Interviewer: How does a nanobody grip a helical surface whose small hydrophobic patch is ringed by polar and charged groups? The target is a winged helix-turn-helix transcriptional regulator from Roseobacteraceae.

Target: MSTDQTIARSFNALAHPRRVRLFRLLIETPERGTSVTALQIATGFEKAALLHHLTVMERAGLITRRRRGSSVAQAITPGPLAAAMAEVTSLTRSATPAVRAV

Starting nanobody: QVQLQESGGGLVQAGGSLRLSCAASGNISSIYGIGWYRQAPGKEREFVAGIFGGNTHNADSVKGRFTISRDNAKNTVYLQMNSLKPEDTAVYYCAAVLSGAIDAYWGQGTQVTVSS

In silico complex, binder last:
Amino acid sequence: MSTDQTIARSFNALAHPRRVRLFRLLIETPERGTSVTALQIATGFEKAALLHHLTVMERAGLITRRRRGSSVAQAITPGPLAAAMAEVTSLTRSATPAVRAV
Amino acid sequence: QVQLQESGGGLVQAGGSLRLSCAASGNISSIYGIGWYRQAPGKEREFVAGIFGGNTHNADSVKGRFTISRDNAKNTVYLQMNSLKPEDTAVYYCAAVLSGAIDAYWGQGTQVTVSS
Repeated sequence: MSTDQTIARSFNALAHPRRVRLFRLLIETPERGTSVTALQIATGFEKAALLHHLTVMERAGLITRRRRGSSVAQAITPGPLAAAMAEVTSLTRSATPAVRAV
Repeated sequence: QVQLQESGGGLVQAGGSLRLSCAASGNISSIYGIGWYRQAPGKEREFVAGIFGGNTHNADSVKGRFTISRDNAKNTVYLQMNSLKPEDTAVYYCAAVLSGAIDAYWGQGTQVTVSS
């Protein structure tokens, strides 16, 4: 996957209001993660829609899923998104040198 | 450790109402949210309604008919079920999600049967 594709996928992970809402919930328990049941209770999303959005986030590397007993926990792994944001910020900073001098 | 006890199930005619209760005991201070699920014979357990941080959510199939509410003094969550239909027939389970926990704790379930 190219660098451009990696950046695009990272930003796409949050390019939906429901995924932003899921992200806000998931960062509250970043180390232990959050189960599908907990996310359903918190959002009311239908299971198929919830699983679709989680899959988009997982493919972008924004979450990692772990099976624990009979349940699956979703844990934030923000590294790829943070790296994509840093690269875009760096490019923007190069275009406006006065901001960078601060 | 949390224990959940459902009650209020029974037999009711179509168009009728029931109120389910889910009483929580044990380490209740760590409960994040509580929801109701149901499972009809031969089907997967499905979400019905939930309350999390003071916000309520209902599944589309029960919107306008079911209302979830909480009595903090009694550590009890209620599911008011109105305009019941035969397709609402199921075992209804209460589920609690604890702070810092990955899994839910489940009650034993209560049978709701809606006759036509």

Designer: It has to cover the patch while accommodating the rim. All structures and binding outcomes here are computed, not measured. Numbering runs sequentially along each chain, without an antibody scheme.

Initially, the binder's framework Tyr37 and Phe47 lie against target Gln40 and Ile41. Phe52 and His57 in CDR2 meet target Ala42, and Val97 in CDR3 meets target Ala38 and Ile41.

Interviewer: Does the Val97→Met variant gain or lose affinity?

Designer: It loses predicted affinity. Methionine still touches target Ala38 and Ile41, but binder Phe52 loses target Ile41 and binder Ala104 loses target Thr37. The longer chain may displace its neighbours.

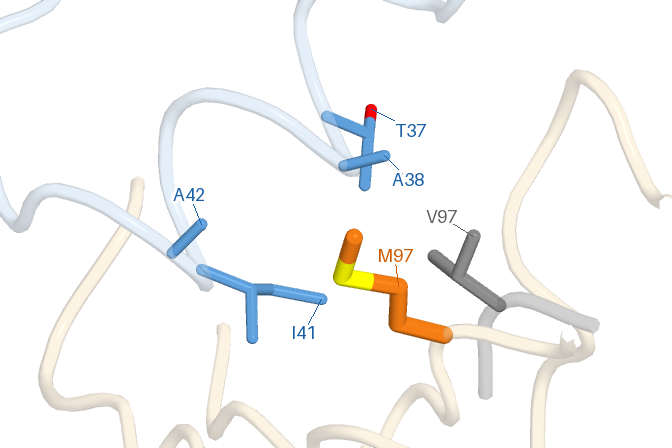
Val97→Met beside target Ala38 and Ile41, with the old side chain gray, the new one orange and target residues blue. Throughout, dashed lines are the polar contacts of just the one model drawn; the text goes by what most predictions agree on, which may be fewer bonds.

Interviewer: Is Tyr32→Asn + Ile51→Leu + His57→Trp + Val97→Ile a gain-of-affinity combination?

Designer: No, predicted affinity is about unchanged. Tryptophan trades histidine's hydrogen bonds to target Arg21 and the Ala42 and Thr43 backbone for packing on Arg21 and a bond to the Ile41 backbone. Binder Ile97 keeps valine's contacts. The starting design remains the running best.

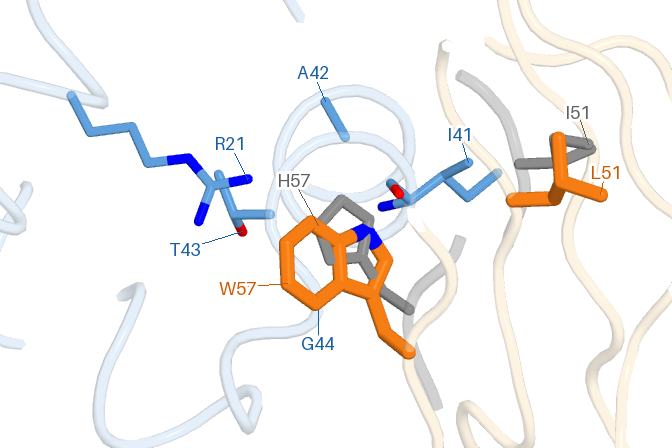
His57→Trp and Ile51→Leu near target Arg21, Ile41 and Thr43.

Interviewer: Does Tyr32→Ile + Val97→Met + Ser99→Arg + Ala104→Pro compromise recognition?

Designer: No, predicted recognition improves, making this the running best. In CDR3, alanine touched only target Thr37, whereas proline also covers Ala38 and Ile41. Binder Met97 exchanges target Ile41 for Ala42, and binder Ile102 and Asp103 gain hydrogen bonds to target Ser35. Binder Ile32 and Arg99 make no steady contact. Proline may brace the loop, but no substitution can be credited alone.

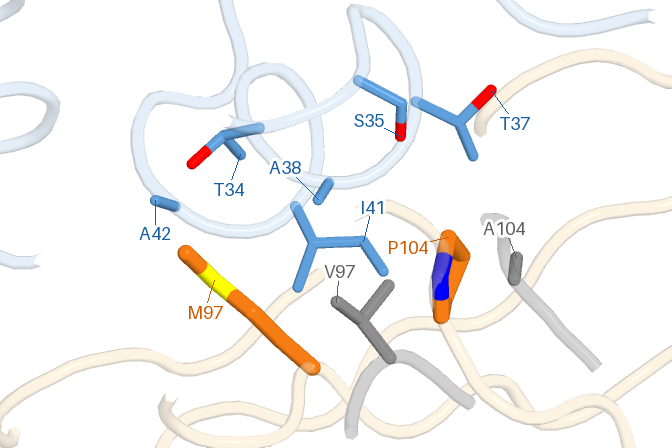
Val97→Met and Ala104→Pro beside target Thr37, Ala38, Ile41 and Ala42.

Interviewer: Tell me whether Pro104→Arg gains or loses affinity.

Designer: It loses heavily in the prediction, with no reliable bound arrangement. A long, charged chain probably fits poorly where the compact ring meets target Thr37, Ala38 and Ile41.

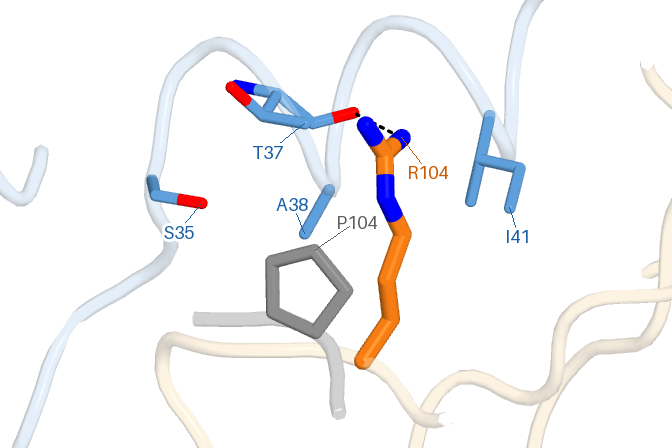
Pro104→Arg near target Thr37, Ala38 and Ile41.

Interviewer: Is His57→Thr a gain-of-affinity substitution?

Designer: No, it reduces predicted affinity. Histidine hydrogen-bonds to the backbone of target Ala42 and Thr43, while threonine, apparently too short, only touches Gly44. A new salt bridge from binder Arg99 to target Glu28 does not compensate.

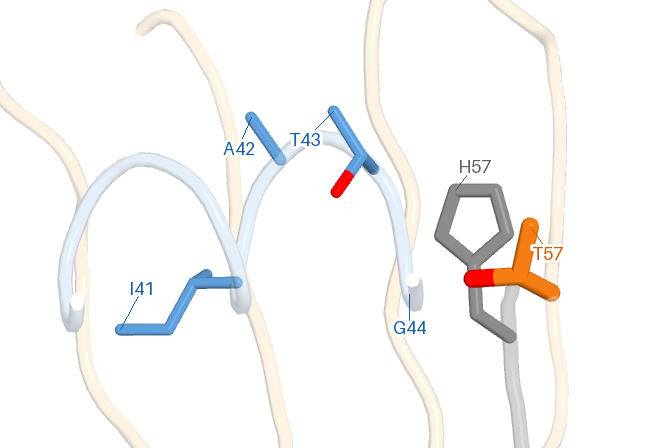
His57→Thr beside target Ala42, Thr43 and Gly44.

Interviewer: Does Ser30→Leu + Ile34→Thr + Met97→Tyr + Ala101→Asp compromise recognition?

Designer: Yes, in the model it does. Tyrosine keeps target Ala38 but loses Ala42, and binder Pro104 slips off target Ala38 and Ile41. The aromatic ring may crowd CDR3, though the other substitutions could contribute.

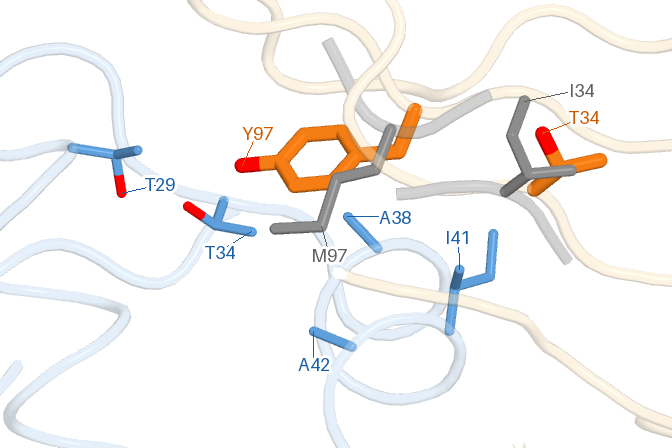
Met97→Tyr and Ile34→Thr near target Ala38, Ile41 and Ala42.

Interviewer: Which way does affinity move with Gly50→Arg + Phe52→Leu + His57→Arg + Ile102→Lys?

Designer: Sharply down, by prediction, and no convincing complex forms. Binder Phe52 had covered target Leu25 and Ala42, and binder Ile102 had rested against target Arg32, Ser35, Arg68 and Ala73. Lysine beside those arginines could be repelled, but the causes cannot be separated.

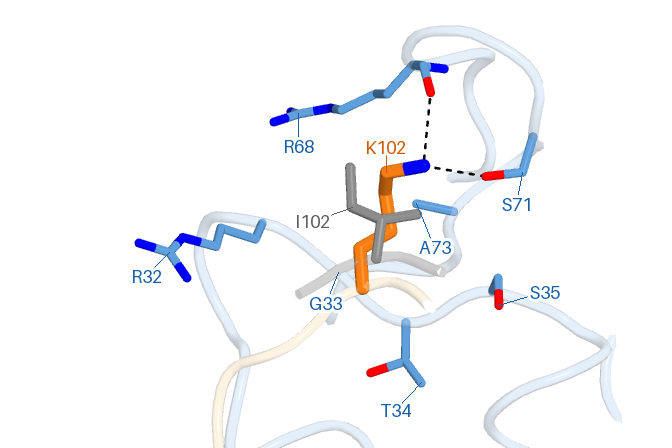
Ile102→Lys near target Arg32, Ser35 and Arg68.

Interviewer: Does Gly50→Phe + Phe52→Ile + Ala95→Leu + Met97→Leu improve affinity?

Designer: No, modelled affinity falls steeply. Binder Phe50 reaches target Ala42, while binder Ile52 and Leu97 lose it. The nanobody shifts, and its Tyr37 loses hydrogen bonds to target Thr37 and Gln40. Bulk replacing glycine near target Ile41 may force that movement.

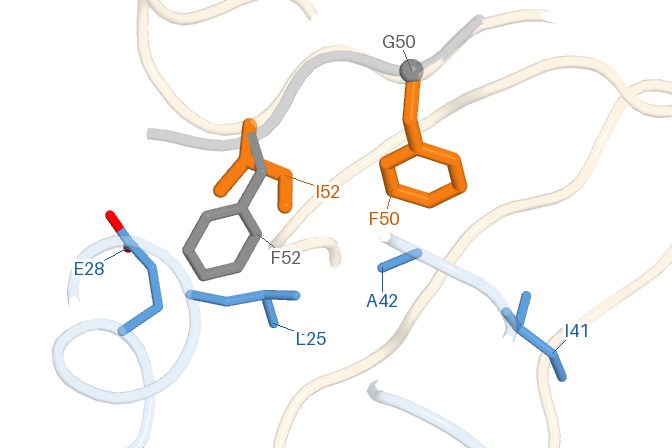
Phe52→Ile and Gly50→Phe near target Leu25, Ile41 and Ala42, with the old binder laid onto the new pose.

Interviewer: Does Gly35→Met compromise recognition?

Designer: Yes, predicted recognition suffers badly. This CDR1 glycine only grazes target Ile41. Methionine reaches target Ala42, but the binder moves and its Tyr37 loses the same hydrogen bonds. The glycine seems to leave room for the target helix.

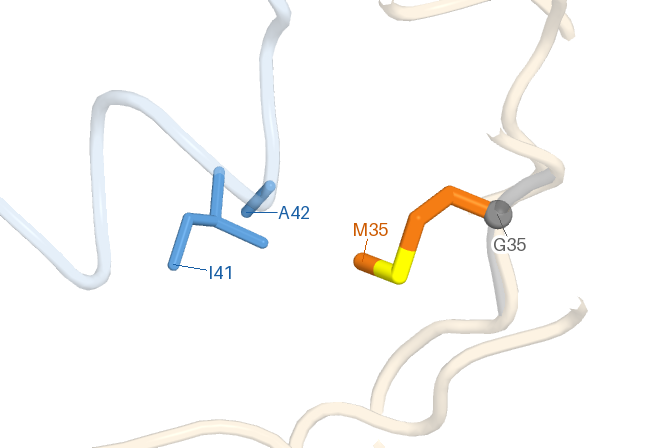
Gly35→Met near target Ile41 and Ala42, with the old binder laid onto the new pose.

Interviewer: Does Gly33→Thr + Ile34→Thr + Gly35→Lys + Ile102→Val gain or lose affinity?

Designer: The prediction is a large loss, without a dependable pose. Both binder glycines sat near target Ile41, so crowding is plausible, especially from lysine. Valine also shortens the side chain facing target Arg32 and Arg68, with unknown effect.

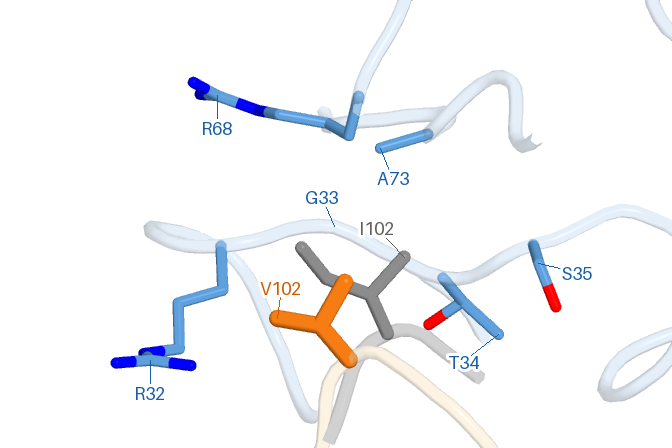
Ile102→Val near target Arg32, Ser35 and Arg68, with the variant laid onto the earlier design's pose.

Interviewer: Is Ile34→Val a gain-of-affinity substitution?

Designer: No, computed affinity is about the same. Either side chain scarcely meets target Ile41, and binder Pro104 losing target Ala38 has little apparent cost. Isoleucine stays.

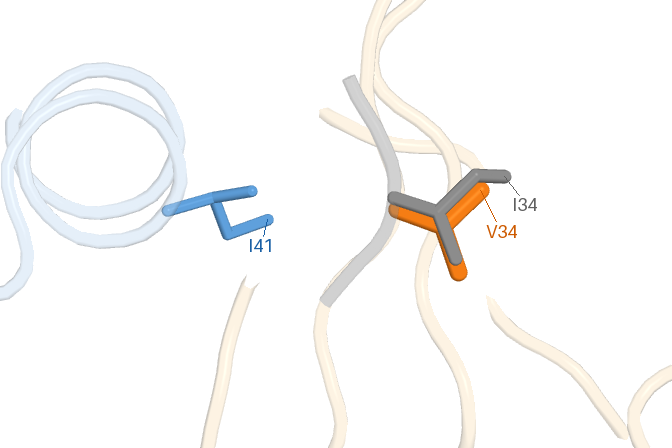
Ile34→Val near target Ile41.

Interviewer: Does Gly35→Asp + Phe52→Asp + His57→Arg + Asp103→Phe compromise recognition?

Designer: Yes, severely: the prediction finds no credible complex. The aspartates bring charge toward target Leu25, Ile41 and Ala42, where shedding water is probably costly. Phenylalanine also cannot make binder Asp103's hydrogen bonds to target Ser35 and Ser71.

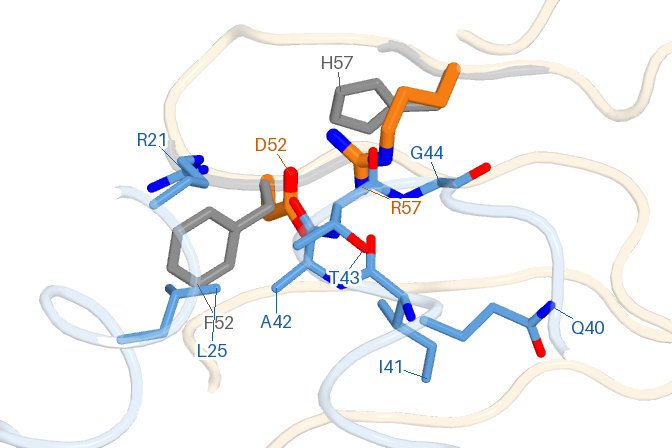
His57→Arg and Phe52→Asp near target Leu25, Ala42 and Thr43, with the variant laid onto the earlier design's pose.

Interviewer: Tell me whether Gly50→Asp gains or loses affinity.

Designer: It loses a great deal of predicted affinity, and its placement becomes uncertain. Glycine hardly touches target Ile41, yet designs with arginine, phenylalanine or aspartate here all fare poorly, which suggests a lack of space.

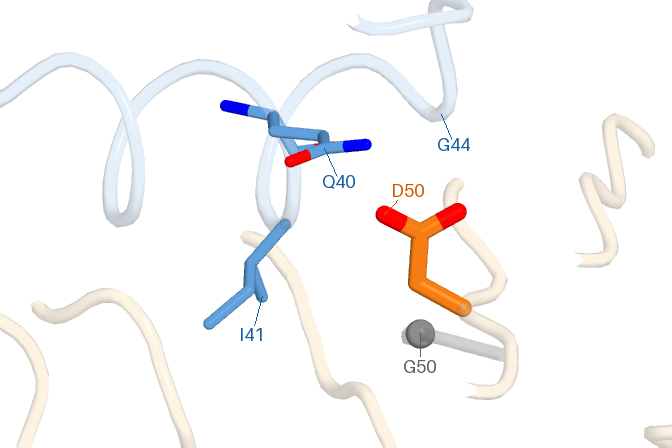
Gly50→Asp near target Gln40, Ile41 and Gly44.

Interviewer: Is Gly33→Ala a gain-of-affinity substitution?

Designer: Yes, predicted affinity improves, and this becomes the running best. Glycine only skimmed target Ile41, whereas the methyl group packs against Ile41 and Ala42, probably filling a small gap. Binder Met97 gives up target Ala42, and binder Arg99 gains a salt bridge to target Glu28.

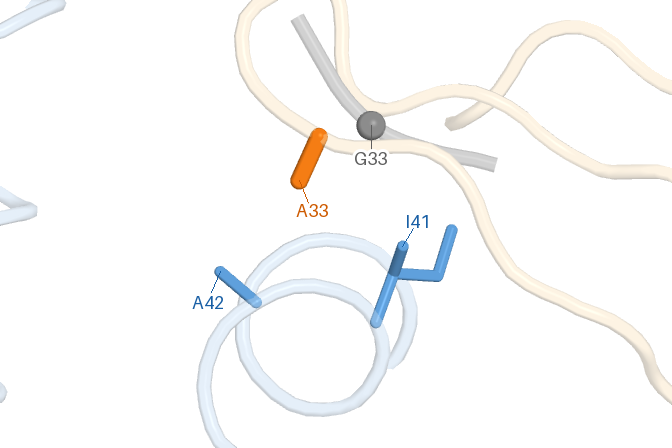
Gly33→Ala beside target Ile41 and Ala42.

Interviewer: Does Ala33→His + Ile34→Leu + Ile51→Leu + Ile102→Leu compromise recognition?

Designer: Yes, greatly, with no trustworthy pose predicted. Histidine may overfill alanine's space against target Ile41 and Ala42, and leucine may fit differently against target Arg32 and Arg68. Neither is tested alone.

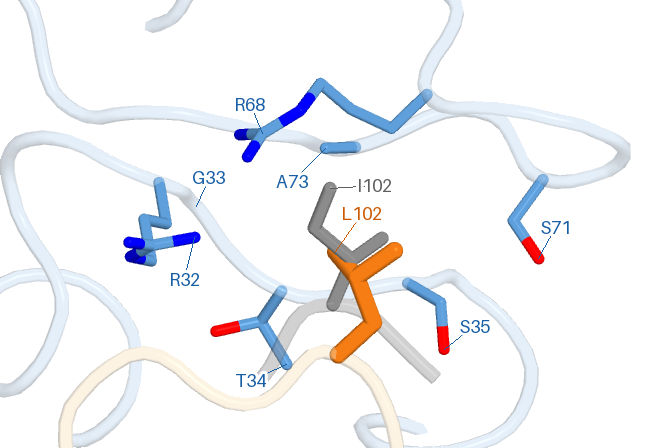
Ile102→Leu near target Arg32, Ser35 and Arg68.

Interviewer: Does Ile34→Thr gain or lose affinity?

Designer: Neither; predicted affinity is essentially unchanged, so isoleucine stays. Both residues barely reach target Ile41. This hints that other substitutions drove the losses in earlier rounds containing this one.

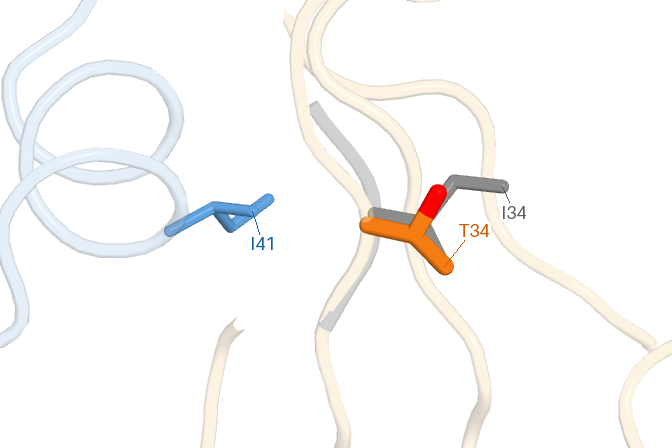
Ile34→Thr near target Ile41.

Interviewer: Is Asn55→Ser a gain-of-affinity substitution?

Designer: No, modelled affinity holds about level. Neither residue makes a lasting target contact from this CDR2 position, and asparagine is retained.

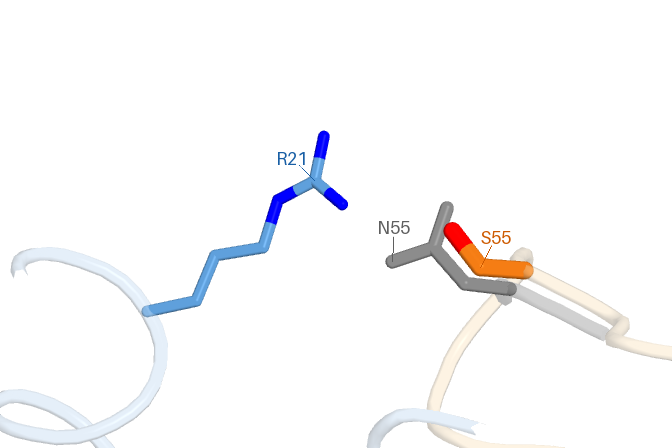
Asn55→Ser with target Arg21.

Interviewer: Which design comes out best?

Designer: The one carrying Tyr32→Ile + Gly33→Ala + Val97→Met + Ser99→Arg + Ala104→Pro. It is predicted to bind far better than the start, although confidence in its interface is moderate.

Final nanobody: QVQLQESGGGLVQAGGSLRLSCAASGNISSIIAIGWYRQAPGKEREFVAGIFGGNTHNADSVKGRFTISRDNAKNTVYLQMNSLKPEDTAVYYCAAMLRGAIDPYWGQGTQVTVSS

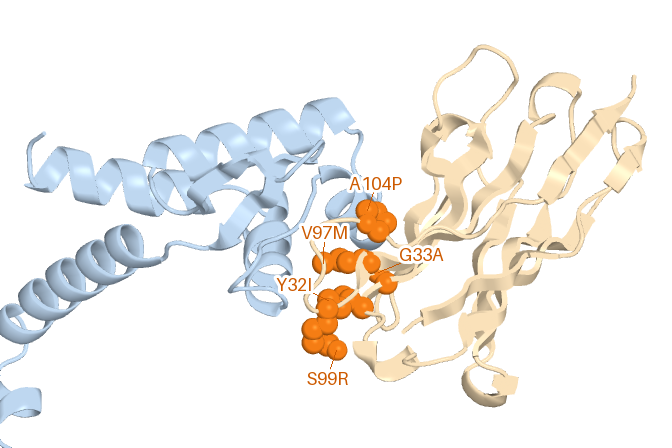
The whole final complex, target pale blue and binder pale orange, with side chains that differ from the start as orange spheres.

Interviewer: What does this target want from a binder?

Designer: The predictions favor close, largely nonpolar packing around target Ala38, Ile41 and Ala42. The binder supplies it through small Ala33, aromatic Phe52 and compact Pro104, plus Met97, which fares well only alongside other substitutions.

At the rim, they favor binder Tyr37 hydrogen-bonding to target Thr37 and Gln40, with binder Phe47 packed alongside, and binder His57 reaching the target backbone at Ala42 and Thr43. In CDR3, Ile102 lies against target Arg32 and Arg68 and bonds through its backbone to target Ser35, while Arg99 pairs with target Glu28 and Asp103 with target Ser71.

Binder positions 34 and 55 tolerate modest changes. The predictions argue against replacing binder Gly35 or Gly50 with bulk or charge, shortening binder His57 to threonine, or putting arginine at binder position 104.